An exposed strand edge and the end of a helix pose a chemical problem: a binder must replace the water around their backbone groups while covering the greasy side chains nearby. On this bacterial DUF559 domain-containing protein, the site has both.

Target: MTDRIFNKNKTKEKRRSLRQKETEAEKITWNRLRGRKFMELKFRRQYSIGEYIVDFYCPELNLVVEIDGLIHFRKENREYDKVRTEFINSLGIKVVRFRNKEVLEDIDTVLAKLKDYISDKR

Starting nanobody: EVQLVESGGGLVQPGGSLRLSCAASGRTSSIFATGWFRQAPGKGRELVASINSGNGITYYPDSVEGRFTISRDNAKRMVYLQMNSLRAEDTAVYYCAAILRESYPLLFDYWGQGTQVTVSS

Numbering runs sequentially along each chain, without an antibody scheme. The binder's CDR3 loop lies along the target's strand at Tyr47 to Ile49, while CDR2 meets the helix end at Ser90 and Leu91. Every structure and outcome here comes from computation, not from measured affinities. Each step applies swaps to the working design, the best binder so far, and is judged against it.

## Step 1: positions 55 and 107

Problem: With N55F and L107V, would the binder hold the target more firmly?

Solution: No, far less firmly, the prediction says. Beforehand, CDR2's Asn55 hydrogen-bonds to the target's Gly92 backbone, and CDR3's Leu107 rests on target Gly50. Phenylalanine cannot make that bond, but with no reliable pose, neither swap can be singled out.

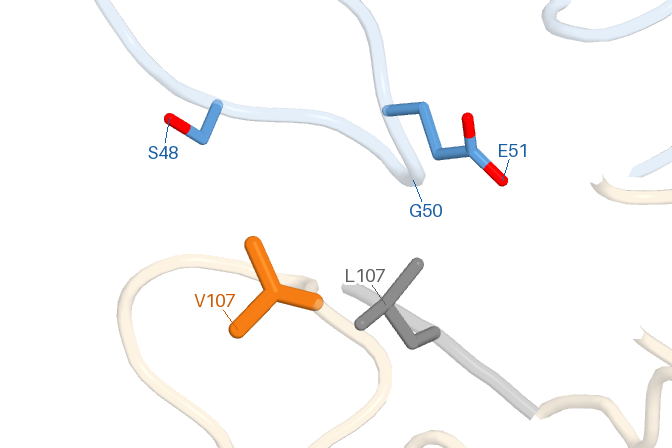
L107V near target Ser48, Gly50 and Glu51, with the old side chain gray, the new orange and target residues blue. These views use one predicted model apiece and draw its polar contacts as dashes; the text follows the consensus of the predictions, so the two can differ.

## Step 2: position 55

Problem: Is the interaction likely to be reinforced by N55D?

Solution: No, it is predicted to be badly undermined, and the pose becomes uncertain. Aspartate keeps asparagine's shape but adds charge and cannot donate a hydrogen bond, suggesting that the target's Gly92 backbone needs a donor.

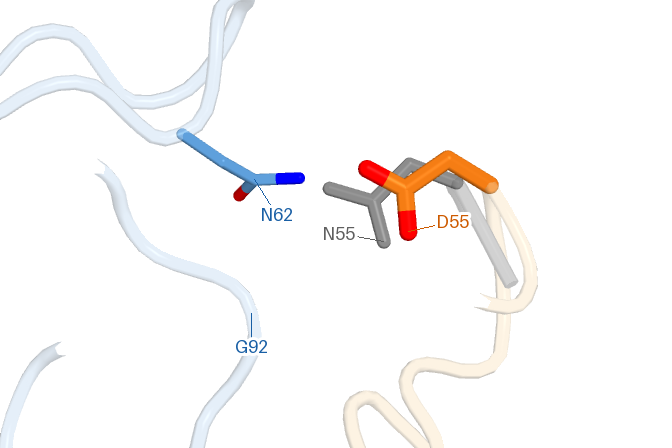
N55D overlaid on the earlier pose, near target Asn62 and Gly92.

## Step 3: position 59

Problem: Would Y59G leave the binder binding any differently?

Solution: Yes, much more weakly in the model, with no settled pose. CDR2's Tyr59 lies against target Ser90; glycine removes that cover and may loosen the binder's backbone.

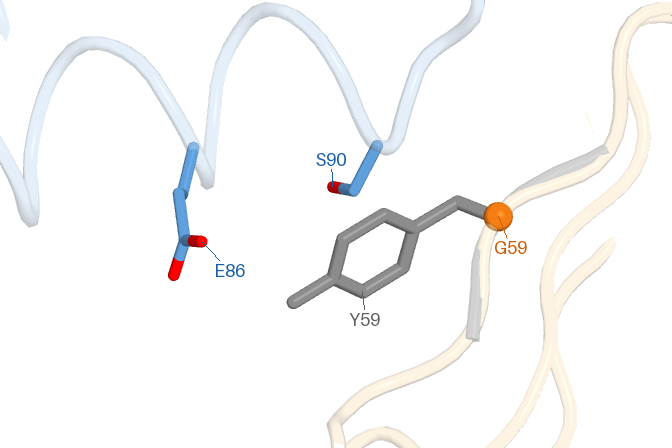
Y59G overlaid on the earlier pose, near target Glu86 and Ser90.

## Step 4: positions 50, 59, 105 and 107

Problem: After S50L, Y59H, P105S and L107N, how well does this binder bind?

Solution: Less well, by prediction. Leucine lacks the hydroxyl that binder Ser50 offers the target's Ser90 backbone, and serine lacks the rigid Pro105 ring that meets target Ser48. The new pose is too uncertain to apportion blame.

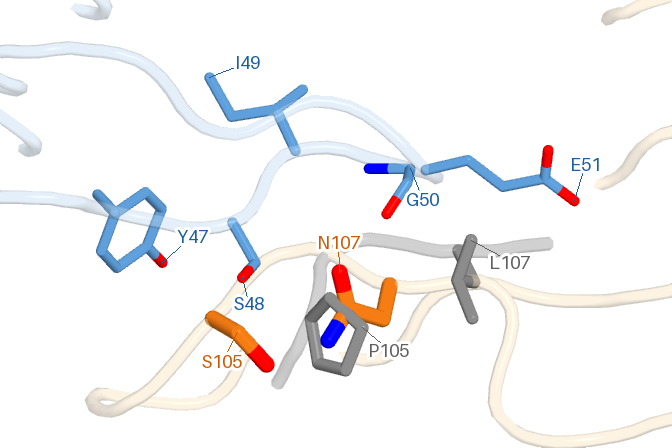
L107N and P105S near target Tyr47 to Glu51.

## Step 5: positions 32, 52, 104 and 105

Problem: Do F32N, N52L, Y104F and P105L leave binding intact?

Solution: No, predicted binding is severely impaired, and no dependable pose emerges. The swaps remove CDR1's Phe32 ring from target Asn62 and Ile93, Asn52's amide from the target's Leu91 backbone, and Tyr104's hydroxyl and Pro105's ring near target Ser48. Any could matter.

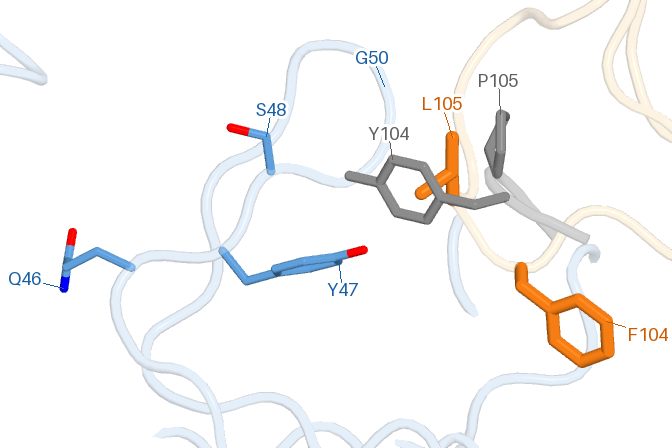
Y104F and P105L near target Gln46, Tyr47, Ser48 and Gly50.

## Step 6: positions 55, 59, 104 and 105

Problem: With N55D, Y59N, Y104L and P105R, would the binder grip more firmly?

Solution: No, its modelled grip is far weaker and its pose unresolved. N55D, costly alone, could be explanation enough, though the binder also loses rings that cover target Ser90, Tyr47 and Ser48.

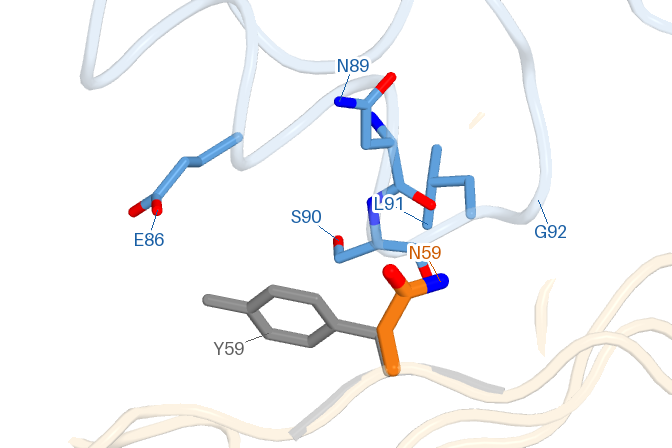
Y59N overlaid on the earlier pose, near target Glu86 and Asn89 to Gly92.

## Step 7: position 106

Problem: Is L106V likely to reinforce the interaction?

Solution: No, the model has it undermined, without a trustworthy pose. CDR3's Leu106 nestles among target Tyr47, Ile49 and Tyr57, while its backbone pairs with target Ser48 and Gly50. The shorter valine probably cannot reach as deeply.

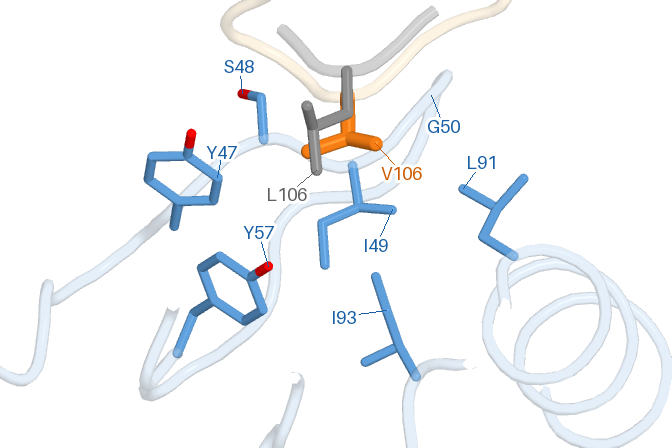
L106V overlaid on the earlier pose, near target Tyr47, Ile49 and Tyr57.

## Step 8: position 32

Problem: Would F32Q make any difference to binding?

Solution: Yes, computed binding is much weaker and the placement unclear. Phe32 covers target Asn62 and Ile93, and a flexible, polar glutamine is probably a poor substitute against that isoleucine.

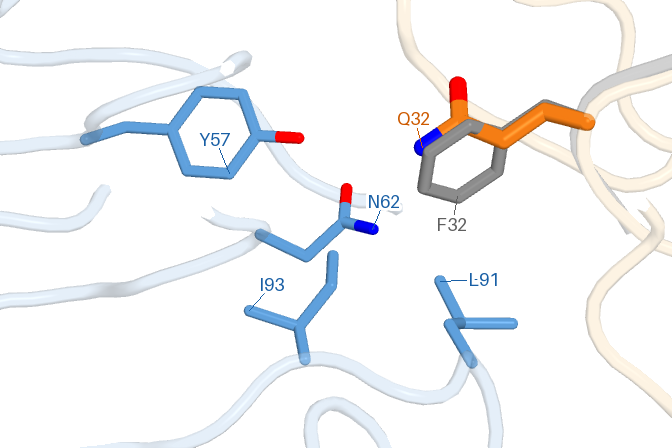
F32Q overlaid on the earlier pose, near target Tyr57, Asn62, Leu91 and Ile93.

## Step 9: positions 32, 55, 59 and 107

Problem: After F32L, N55S, Y59W and L107Y, how well does the binder bind?

Solution: About as well as before, by prediction, so the working design stays. In a shifted pose, Trp59 lies on target Val83, Glu86 and Phe87, and Tyr107 hydrogen-bonds to target Ser48. Leu32 and Ser55 only graze the target, and the binder's bonds from Ser50 to target Ser90 and Asn52 to target Leu91 disappear. Gains and losses seem to cancel.

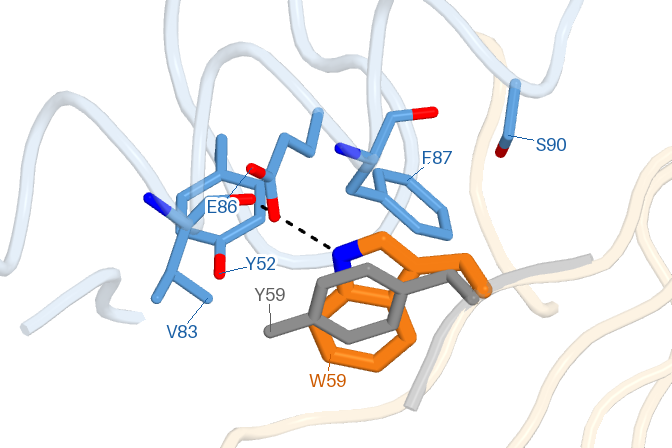
Y59W near target Val83, Glu86, Phe87 and Ser90, with the old binder overlaid on the new pose.

## Step 10: positions 54 and 107

Problem: Do G54S and L107E leave binding intact?

Solution: Yes, and predicted binding improves greatly, making this the working design. Where CDR2's Gly54 has no steady contact, serine hydrogen-bonds to target Asn62. Glu107 only brushes target Gly50, and binder Tyr59 gains a bond to target Glu86. The added bonds plausibly help, but neither swap is tested alone.

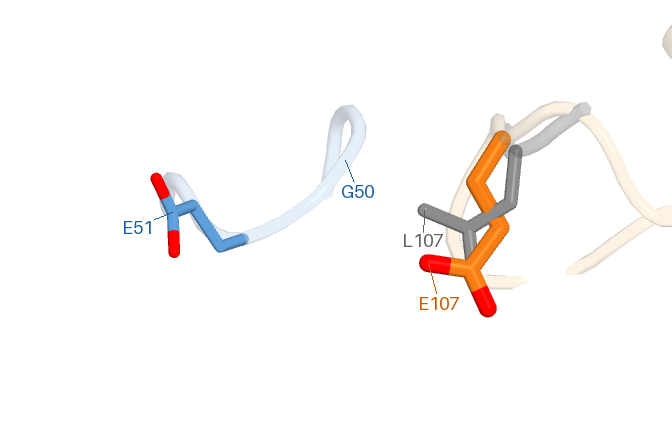
L107E near target Gly50 and Glu51.

## Step 11: positions 106 and 107

Problem: With L106V and E107G, would the binder hold on more firmly?

Solution: No, far less firmly in the model, which finds no convincing pose. Valine again shortens the side chain lodged among target Tyr47, Ile49 and Tyr57, and a neighboring glycine may slacken CDR3.

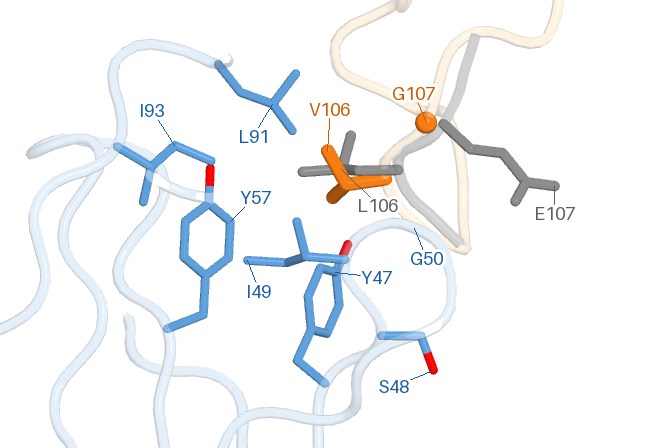
L106V and E107G near target Tyr47 to Gly50 and Tyr57.

## Step 12: positions 54, 103, 104 and 108

Problem: Are S54M, S103K, Y104F and F108M likely to reinforce the interaction?

Solution: No, they are predicted to undermine it heavily, and the binder docks differently. Met54 meets target Pro59 instead of bonding to Asn62, and Lys103 only skims the strand. Phe104 loses tyrosine's hold on target Tyr47 and Ser48, while Met108 gives up phenylalanine's packing on target Leu91.

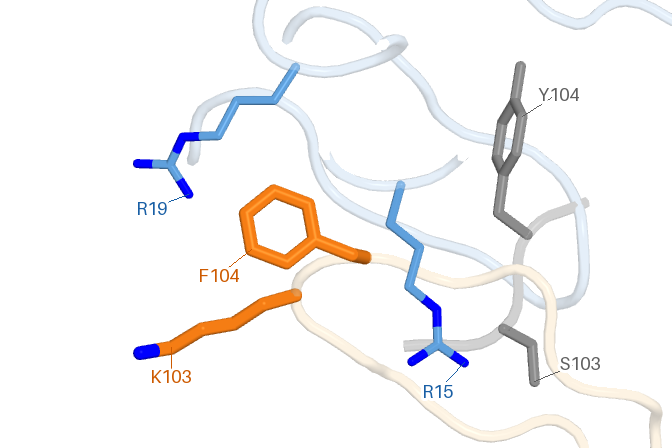
Y104F and S103K with target Arg15 and Arg19, the old binder overlaid on the new pose.

## Step 13: position 33

Problem: Would A33V change how the binder binds?

Solution: Yes, it is predicted to bind more strongly, and the swap is kept. CDR1's Ala33 makes no lasting contact, whereas valine reaches target Leu91, probably filling a hydrophobic gap. Binder Asn52 also gains a hydrogen bond to target Asn62.

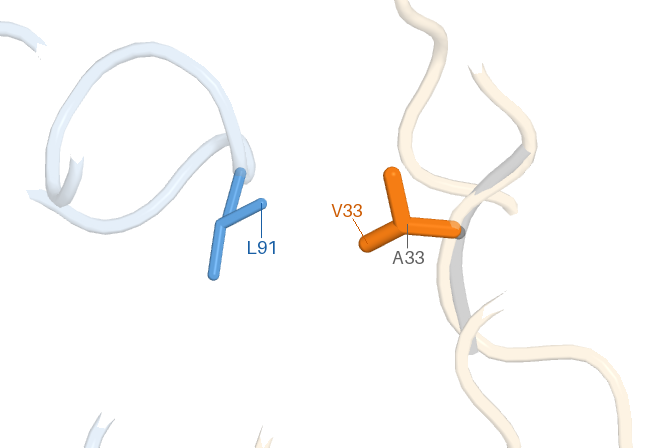
A33V beside target Leu91, with the old binder overlaid on the new pose.

## Step 14: positions 59 and 104

Problem: After Y59D and Y104L, how well does this binder bind?

Solution: Less well, the model expects. Asp59 still touches target Ser90 but loses tyrosine's bond to target Glu86, whose negative charge may repel it. Leu104 retains target Tyr47 but forfeits the hydrogen bonds to Ser48.

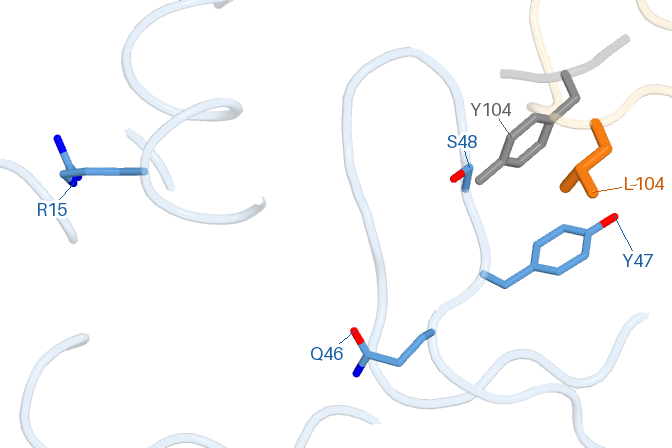
Y104L near target Arg15, Gln46, Tyr47 and Ser48.

## Step 15: positions 57, 59, 99 and 104

Problem: Do I57A, Y59W, I99V and Y104E leave binding intact?

Solution: Yes, and predicted binding improves, so all four enter the working design. Glu104 keeps the packing on target Tyr47 and Ser48 and the bond to Ser48's backbone. Binder Ser103 gains a backbone bond to target Tyr47, and Pro105 reaches target Gly50. Trp59 covers target Ser90 without bonding to Glu86, while the smaller Ala57 and Val99 ease off target Gly92 and Leu91. A closer fit along the strand may outweigh these losses.

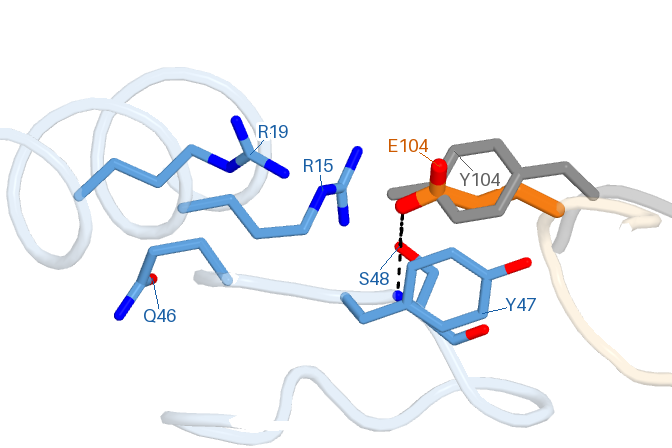
Y104E near target Arg15, Arg19 and Gln46 to Ser48.

## Step 16: positions 32 and 59

Problem: With F32L and W59Y, would the binder hold more firmly?

Solution: No, about as firmly as before in the prediction, and neither swap is kept. Tyr59 regains the hydrogen bond to target Glu86, while Leu32 loses phenylalanine's contact with target Ile93. The effects may offset each other, or both be small.

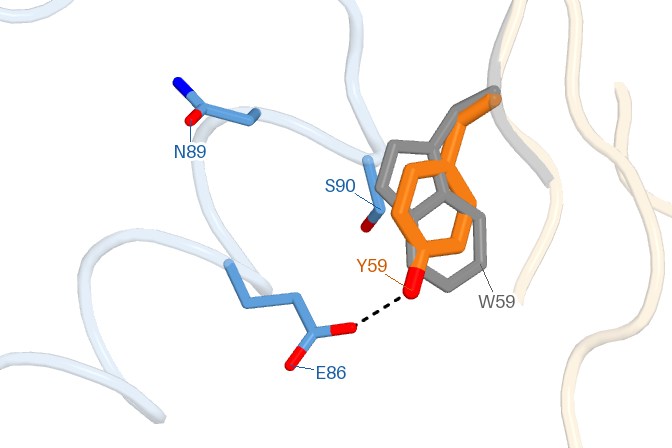
W59Y near target Glu86, Asn89 and Ser90.

## Step 17: positions 104 and 107

Problem: Are E104L and E107Y likely to reinforce the interaction?

Solution: No, the prediction is that they undermine it. Leu104 still lies on target Tyr47 and Ser48 but lacks the bond to Ser48's backbone, and Tyr107 merely brushes target Phe6 and Gly50. The lost bond or the lost charges could be responsible.

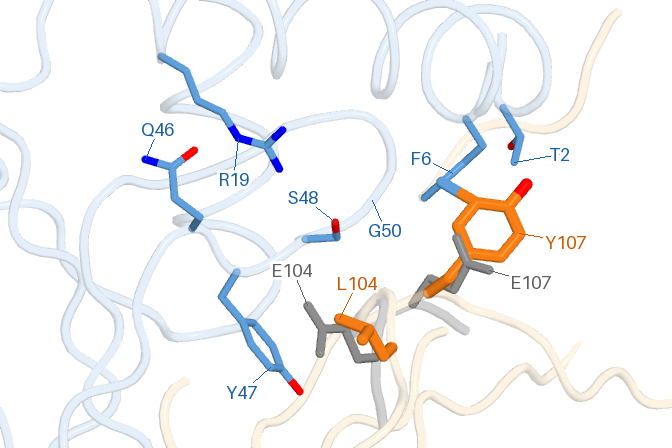
E104L and E107Y near target Phe6, Arg19, Tyr47, Ser48 and Gly50.

## Step 18: positions 59 and 107

Problem: Would W59L and E107T alter binding?

Solution: Yes, modelled binding is far weaker, with no reliable pose. Leucine may cover target Ser90 less well than tryptophan's broad ring. Glu107 hardly contacts the target, so contacts cannot explain any part threonine plays.

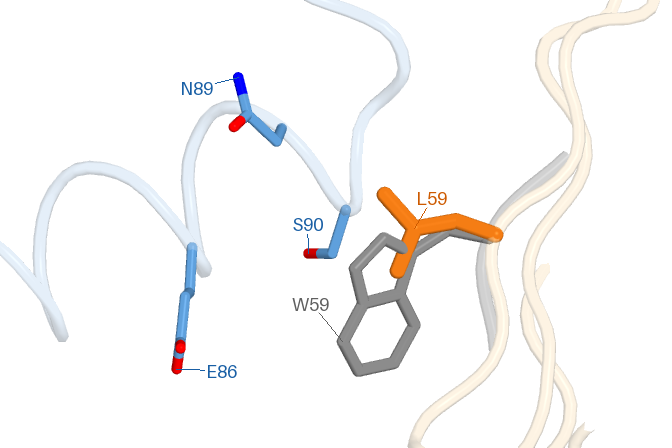
W59L overlaid on the earlier pose, near target Glu86, Asn89 and Ser90.

## What the target wants

The best design comes from step 15 and carries A33V, G54S, I57A, Y59W, I99V, Y104E and L107E. It has a confidently modelled interface and far better predicted binding than the starting nanobody.

Final nanobody: EVQLVESGGGLVQPGGSLRLSCAASGRTSSIFVTGWFRQAPGKGRELVASINSSNGATWYPDSVEGRFTISRDNAKRMVYLQMNSLRAEDTAVYYCAAVLRESEPLEFDYWGQGTQVTVSS

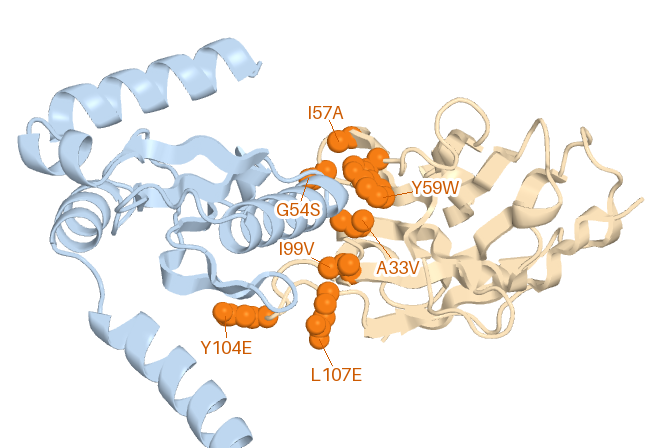
The final complex, target pale blue and binder pale orange, with side chains that differ from the start as orange spheres.

Along the target's strand, the predictions favor backbone pairing by binder Ser103 and Leu106, with that leucine reaching Tyr47, Ile49 and Tyr57. Position 104 fares best with glutamate or tyrosine, both of which bond to the target's Ser48 backbone. Glutamate at 107 accompanies the best designs, for reasons the contacts leave open.

Around the helix end, they favor hydrophobic cover: binder Val33 and Phe108 on target Leu91, phenylalanine or perhaps leucine at 32 near target Asn62, and tryptophan or tyrosine at 59 over target Ser90. Small, neutral polar side chains at binder positions 50, 52, 54 and 55 supply hydrogen bonds to target Asn62 and the backbone from Ser90 to Gly92.

The clearest swaps to avoid, each predicted to be costly alone, are glutamine at 32, aspartate at 55, glycine at 59 and valine at 106.